Reshaping a minibinder against a tRNA-uridine aminocarboxypropyltransferase

The binder covers a surface made largely of loops, with some helical segments, on a tRNA-uridine aminocarboxypropyltransferase from Verrucomicrobiota. Arginines crowd this surface, interspersed with nonpolar side chains and accessible backbone groups.

Target sequence: MGRPPLGNAVRCPRCRLTVRWCVCAAARPVEVPLAVDVLMHHREHFRPTSTGHLIQRALPAARLHLWRRERRLASDEIRRSGRELWILHPHGHPPPADADPAAVQAVLLDGVWSEATGMLPDLAGWGRVVGLPMRGESRYWLRAQQAGGRFSTIEALLFLLGVLGLDAARRELELQFELHVYASLRLRGRKELAALFLSSSPVAKAWPEFLEALHTPRPLTLPGLTPPDAAQASANSP

Starting binder, a 67-residue design with three helices: GYEEFVEKLLPYFNEDELELLLLVLDVIKSMGGKVDWPDSFGPTETKIAFWLLKKLKEVIKEIEKQQ

Here is the predicted structure of the unmutated complex.
């Protein structure tokens, strides 16, 4: 018996959820004046709970770079002319109060805490290391059981947008983040936890009709998730 | 660990297969092994998930023969 073909109908290439729980039809591109780059630890790349890919989906101009210990990135692969590079890390200094967002390039370190800290020396001298006054409890409930109440990479971006006074973009990104978390909890069968998450989320108010459609037990045909030509769909069952 | 597990699978799975397999394993872990397959995956994804899990069993046997 041959391998069944893996068509694009299996997972959404943008949100990386299954077709059943894909939320891309509710998403809209978020425009921001700052440059955003995600430096993703290679171990994070294959973690199903990574938010680095969600950042790239929500901000189409954002770039994603894989970091491996074996290959150092050159600064000209990442730095953008005309912008000051801000490397986000909890031990960084507060950002300047009067920063022009259009003059900023934010580098988000994507990985667990030790991995993000381990990537930091490779960026020495490229820009300023910025620590944000992140307060409250993380809403990334896929990893909320971890000690210390750490924030996800996308939540660091949400805080940065708030610090820069970009409230409209922050609200738009927050809605997409919250919807992604909800769908991710449902995908994992965590129905009660997902209901609790949704009860305190702005998503139910913002997108009630989308949520109703998402709850349909049968797969939906959503924009960007329509399978490619039927000849590519799997015909075989295990 | 996890990274060593993933590295051992790279010769046997292309990137799309591996990403889906790892998601499937995360769902199985989240549900304590009792997955509600239609609720997490559609019918097509479920068939592919079963194929990937069967392939994983065969790959593990192959890796163990080489030790």

Nothing here is measured: the structures and all effects on binding come from computational prediction. Each trial edits the binder and is compared with the parent sequence, meaning the best design up to that point.

The first trial, Tyr2Phe + Leu23Ile + Trp51Tyr, is predicted to perform far worse than the parent sequence, with no reliable placement on the target. In the parent, Tyr2 hydrogen-bonds to the backbone of target Phe46, Leu23 rests on target Arg11 and Leu187, and Trp51 covers target Arg3 and Pro4. Losing a hydroxyl, moving a branch point or shrinking a ring could each be responsible.

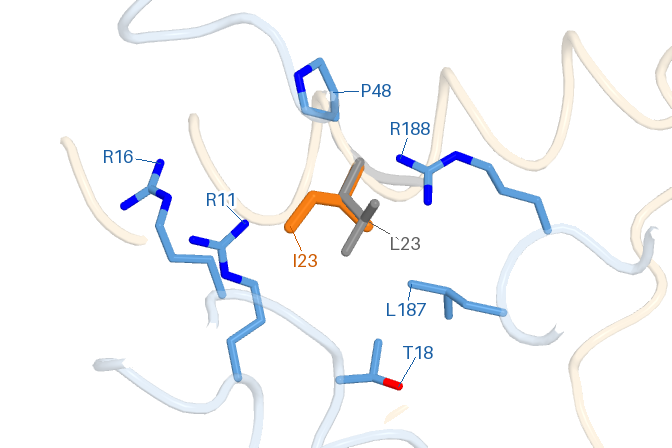
Leu23Ile laid onto the parent pose near target Arg11 and Leu187, with the old side chain gray, the new one orange and target residues blue. Each close-up shows one of several predicted models, with close polar atoms joined by dashes; the description keeps to bonds found in a majority of the models.

Leu20Phe, checked in silico, looks like an upgrade. This second-helix position lies against target Val10 and Arg11 both before and after, so the gain probably comes from a broader, flatter side chain covering the same patch. Phe20 is carried forward.

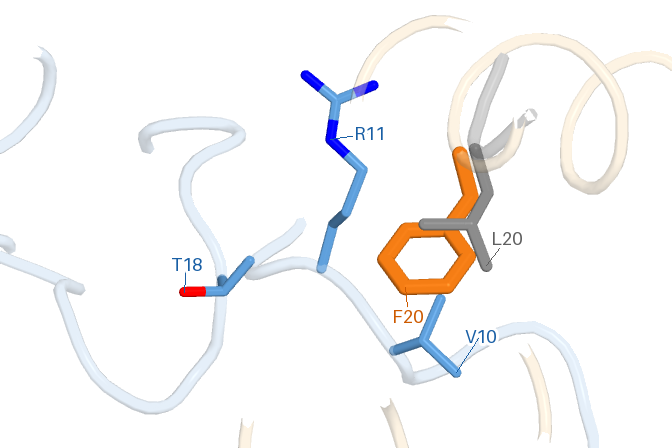
Leu20Phe with target Val10, Arg11 and Thr18.

Once Glu3Asp + Asp39Glu + Glu45Arg is made, the modelled interaction is badly undermined and no dependable pose remains. The parent's Glu3 forms a salt bridge with target Arg47, and its Asp39 backbone bonds to target Trp21. Glu45, in the third helix, lies on target Val10, Thr18 and Val19 and bonds to the Val19 backbone. The charge reversal is the most drastic edit, though this trial cannot separate the three.

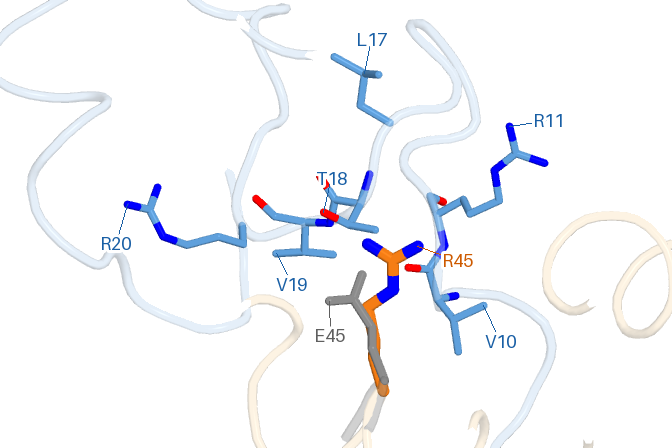
Glu45Arg laid onto the parent pose near target Val10, Thr18 and Val19.

Predicted binding by Glu19Trp + Ser40Trp + Glu45Phe trails the parent by a wide margin, with an uncertain placement. Three polar side chains become bulky rings. One of them, Ser40, normally sits in a binder loop against target Leu187, hydrogen-bonding to its backbone and to Thr18. Crowding and lost hydrogen bonds are both plausible causes.

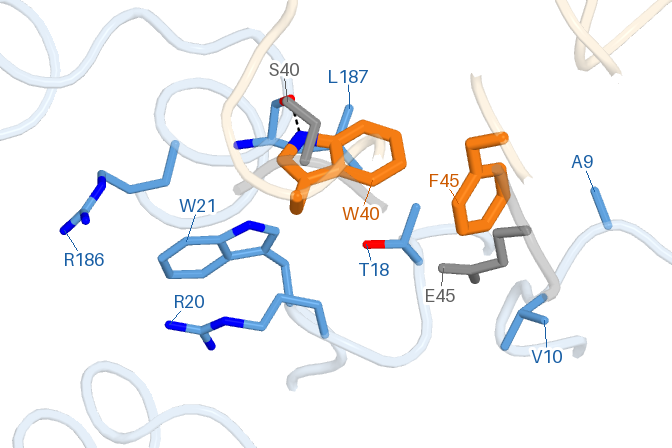
Ser40Trp and Glu45Phe among target Val10, Thr18, Trp21 and Leu187.

The Glu19Leu form is computed to perform better than the parent. The glutamate, in the second helix, makes a salt bridge with target Arg16, bonds to His45 and touches Phe46. Leucine gives up the polar interactions and packs against target Arg11, His45 and Phe46, while binder Val27 gains contact with target Leu187. Nonpolar packing seems worth more here than an ion pair, perhaps because a carboxylate is costly to strip of water. Leu19 is kept.

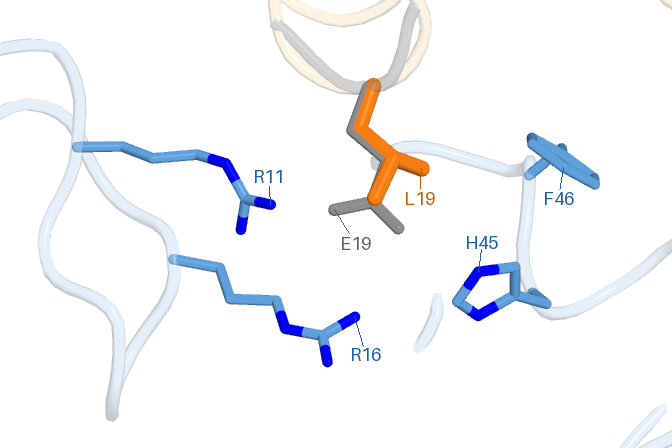
Glu19Leu with target Arg11, Arg16, His45 and Phe46.

Glu7Lys + Asn14His + Leu18Gln looks like a major downgrade in silico, and the model cannot settle on a pose. Binder Glu7 pairs with target Arg43, which a lysine should repel, and glutamine puts a polar group where Leu18 leans on target Phe46. Either could be costly, whereas Asn14 only grazes target Arg3.

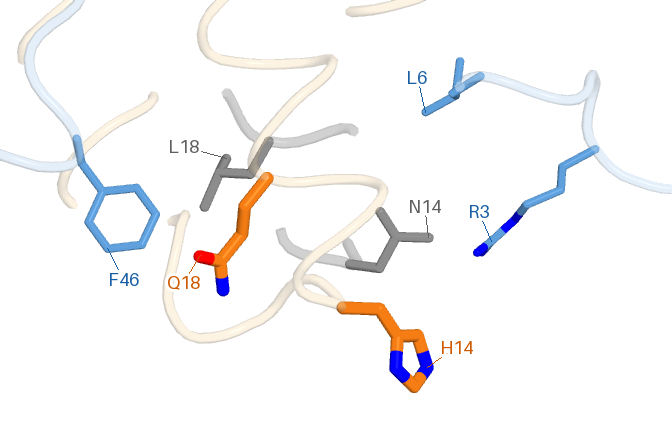
Asn14His and Leu18Gln laid onto the parent pose near target Arg3, Leu6 and Phe46.

With Leu23Val + Asp39Asn + Glu45Thr, the predicted interaction is greatly weakened and has no trustworthy geometry. Valine may fall short of target Leu187, and threonine may not reach the target Val19 backbone as Glu45 does. Asn39 could in principle keep its backbone bond to target Trp21, but it removes another negative charge from a binder facing many arginines.

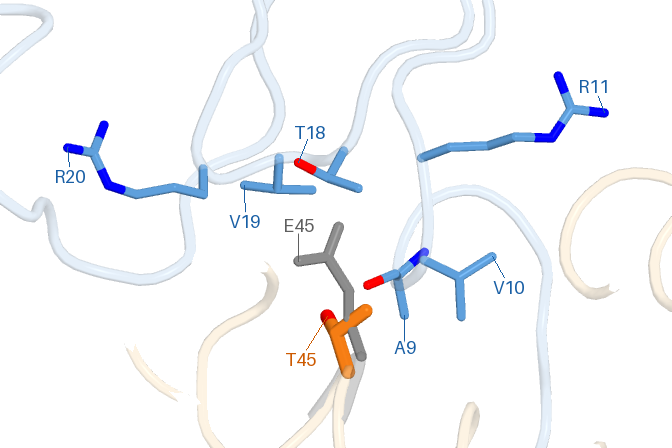
Glu45Thr laid onto the parent pose near target Val10, Thr18 and Val19.

Computed binding by Glu7Asp + Asp39Met + Ser40Lys falls far behind the parent. Asp7 keeps the salt bridge to target Arg43 and adds a bond to His42. Met39, however, loses the backbone bond to target Trp21, and Lys40 bonds to the backbone of target Arg186 instead of Leu187. Binder Glu45 also slips off target Thr18. The disturbed, more positive loop is the likelier cause, although no edit is isolated.

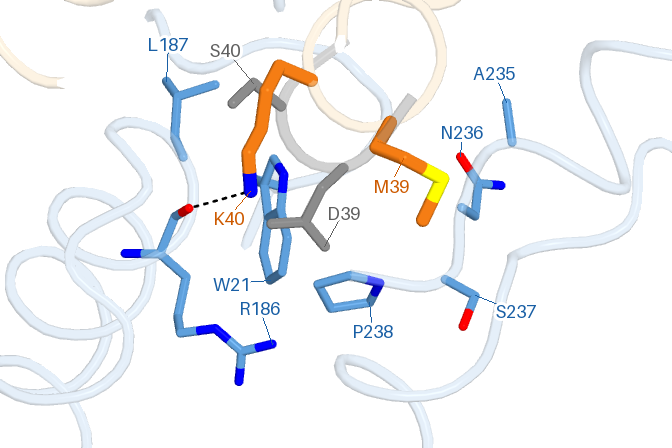
Ser40Lys and Asp39Met with target Trp21, Arg186 and Leu187.

The Glu15Asn form is predicted to do far worse than the parent, with no convincing pose. Glu15, early in the second helix, both hydrogen-bonds to target His45 and packs against it. Asparagine is shorter and neutral, so reach, charge or both appear to matter.

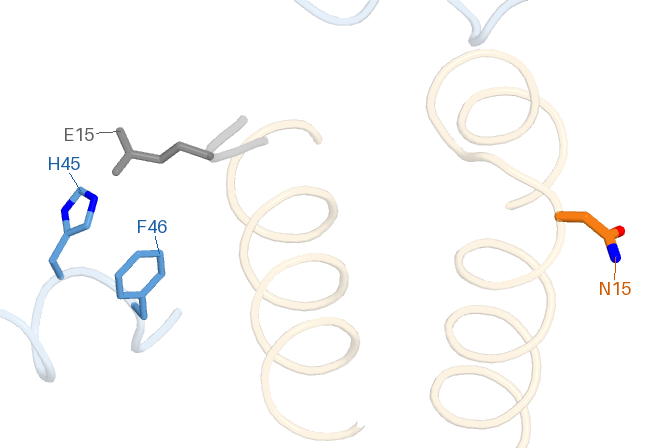
Glu15Asn laid onto the parent pose beside target His45 and Phe46.

Asn14Gln looks like a wash in silico. Either amide only brushes target Arg3, as expected for a loop position at the rim. Elsewhere, binder Leu23 gains contact with target Pro48 and Glu15 stops packing on target His45. The parent stays.

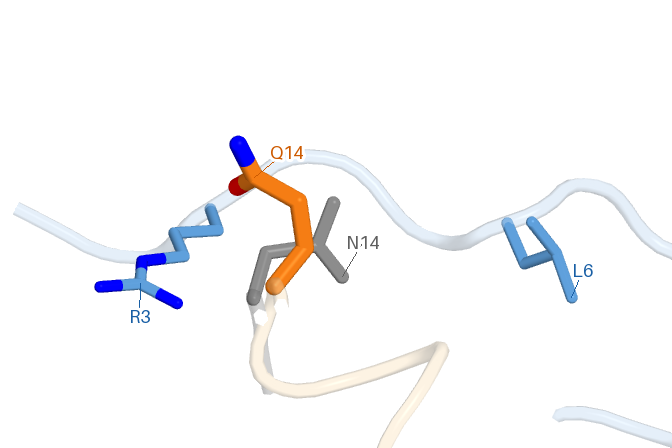
Asn14Gln near target Arg3 and Leu6.

Once Glu15Asp + Leu18Met + Val27Met is made, the modelled interaction is severely undermined. Asp15 still bonds to target His45 but no longer packs on it, and Met18 still meets target Phe46. Met27 has only glancing contact with target Leu187 and Arg188, where valine sits snugly. Since the previous trial lost the His45 packing harmlessly, that loss alone is unlikely to explain the drop.

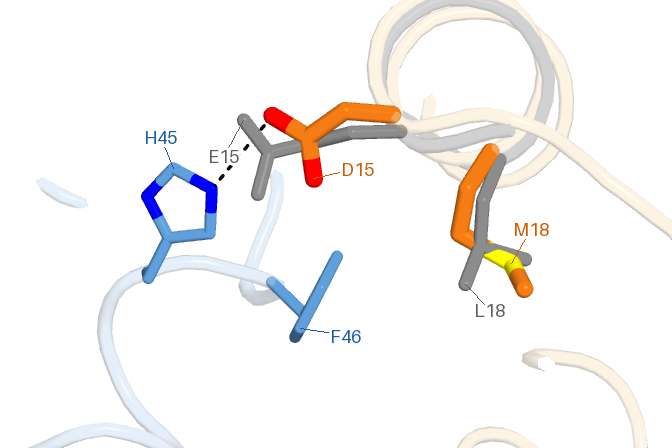
Glu15Asp and Leu18Met with target His45 and Phe46.

Predicted binding by Glu45Arg alone lags far behind the parent, and no pose is credible. This edit would therefore probably have been enough to sink the earlier triple containing it. A carboxylate can accept hydrogen bonds from backbone NH groups such as that of target Val19. Arginine cannot, and it brings positive charge toward target Arg11 and Arg20. The same reasoning fits the combinations containing Phe45 and Thr45, though those prove less.

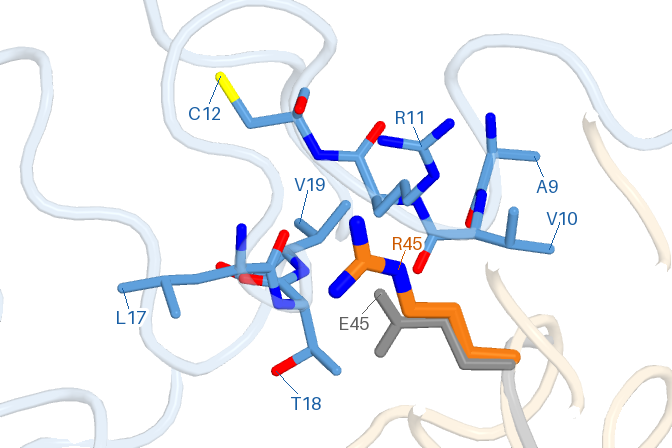
Glu45Arg laid onto the parent pose near target Val10, Arg11, Thr18 and Val19.

The Asn14Gln + Gly42Thr + Glu58Lys form is computed to outperform the parent. Gly42, in the loop before the third helix, scarcely reaches target Arg20, whereas threonine packs on both Val19 and Arg20. Gln14 and Lys58 make no persistent target contact. Binder Glu45 gains a bond to the target Arg11 backbone, while Ile48 and Trp51 lose touch with target Pro4. Thr42 is the most plausible contributor, given that Asn14Gln alone made little difference, but it is not tested separately. All three edits are carried forward.

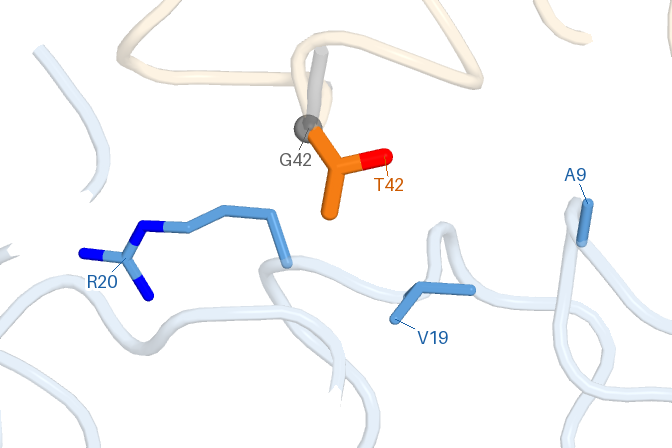
Gly42Thr with target Ala9, Val19 and Arg20.

Glu3Gln comes out about even with the parent in silico. This first-helix residue still packs on target Arg43, giving up the salt bridge to Arg47 but also escaping the like charge of target Glu115. The two effects may cancel, and the edit is not adopted.

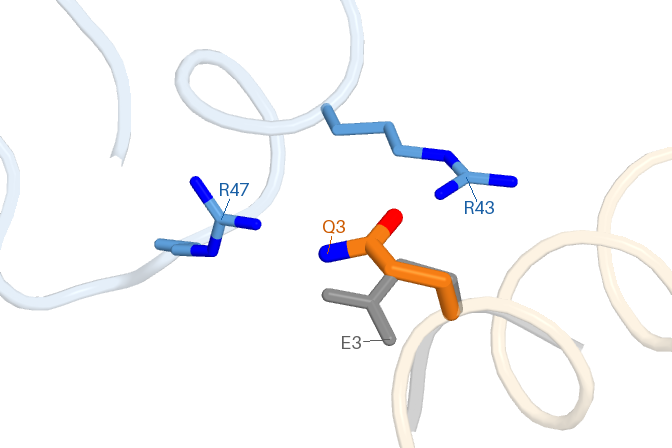
Glu3Gln with target Arg43 and Arg47.

With Asp26Met + Val27Trp + Phe41Trp, the predicted interaction is heavily compromised and the placement becomes unreliable. Methionine cannot reproduce the salt bridge from binder Asp26 to target Arg188. The tryptophans may be too large where Val27 meets target Leu187 and Arg188 and where Phe41 meets target Thr18.

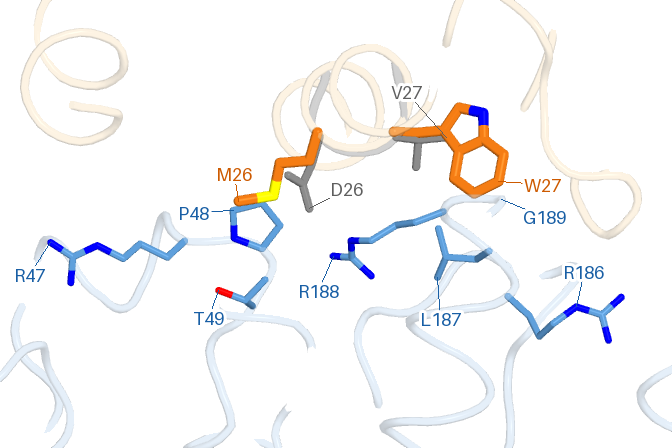
Asp26Met and Val27Trp laid onto the parent pose near target Pro48, Leu187 and Arg188.

Modelled binding by Glu17Ile falls well short of the parent, by a large margin and without a firm pose. Glu17, in the second helix, simply packs on target Leu6, which isoleucine might be expected to suit, so the contacts do not explain this. Lost negative charge or a branched side chain near the start of a helix may contribute.

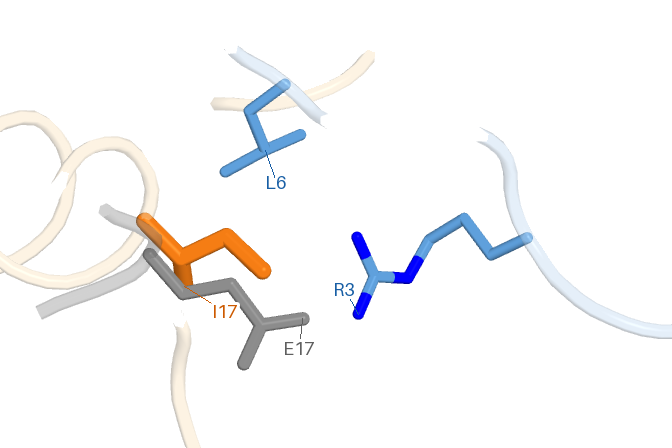
Glu17Ile laid onto the parent pose near target Arg3 and Leu6.

The best design overall carries Asn14Gln + Glu19Leu + Leu20Phe + Gly42Thr + Glu58Lys. It is predicted to bind far better than the start, with a confidently modelled interface.

Final binder: GYEEFVEKLLPYFQEDELLFLLLVLDVIKSMGGKVDWPDSFTPTETKIAFWLLKKLKKVIKEIEKQQ

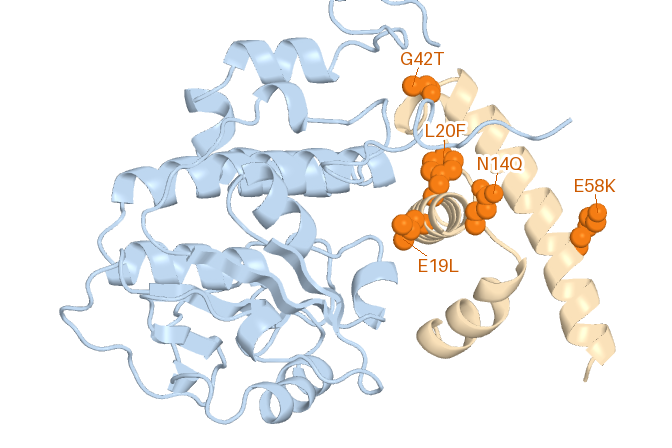
The final complex, with the target pale blue, the binder pale orange and side chains that differ from the start as orange spheres.

The predictions favor a nonpolar second helix laid across this charged surface. Binder Leu18, Leu19 and Leu22 gather around target Phe46, helped by Val6 and Leu10 from the first helix. Phe20 covers target Val10 and Arg11, and a compact Val27 meets target Leu187 and Arg188. Single edits support leucine over glutamate at 19 and an aromatic ring at 20.

Around that core, the predictions favor keeping glutamate at binder position 45 for the target backbone at Arg11 and Val19, at 15 for target His45, and at 17 for less clear reasons. Evidence from combined edits more tentatively supports Asp26 opposite target Arg188, an intact Asp39 and Ser40 loop, and threonine at 42. Positions 3 and 14 tolerate glutamine. The main thing to avoid is positive charge at 45, and probably also lysine at 7 or 40 and tryptophan at 19, 27, 40 or 41, though these appear only in combinations.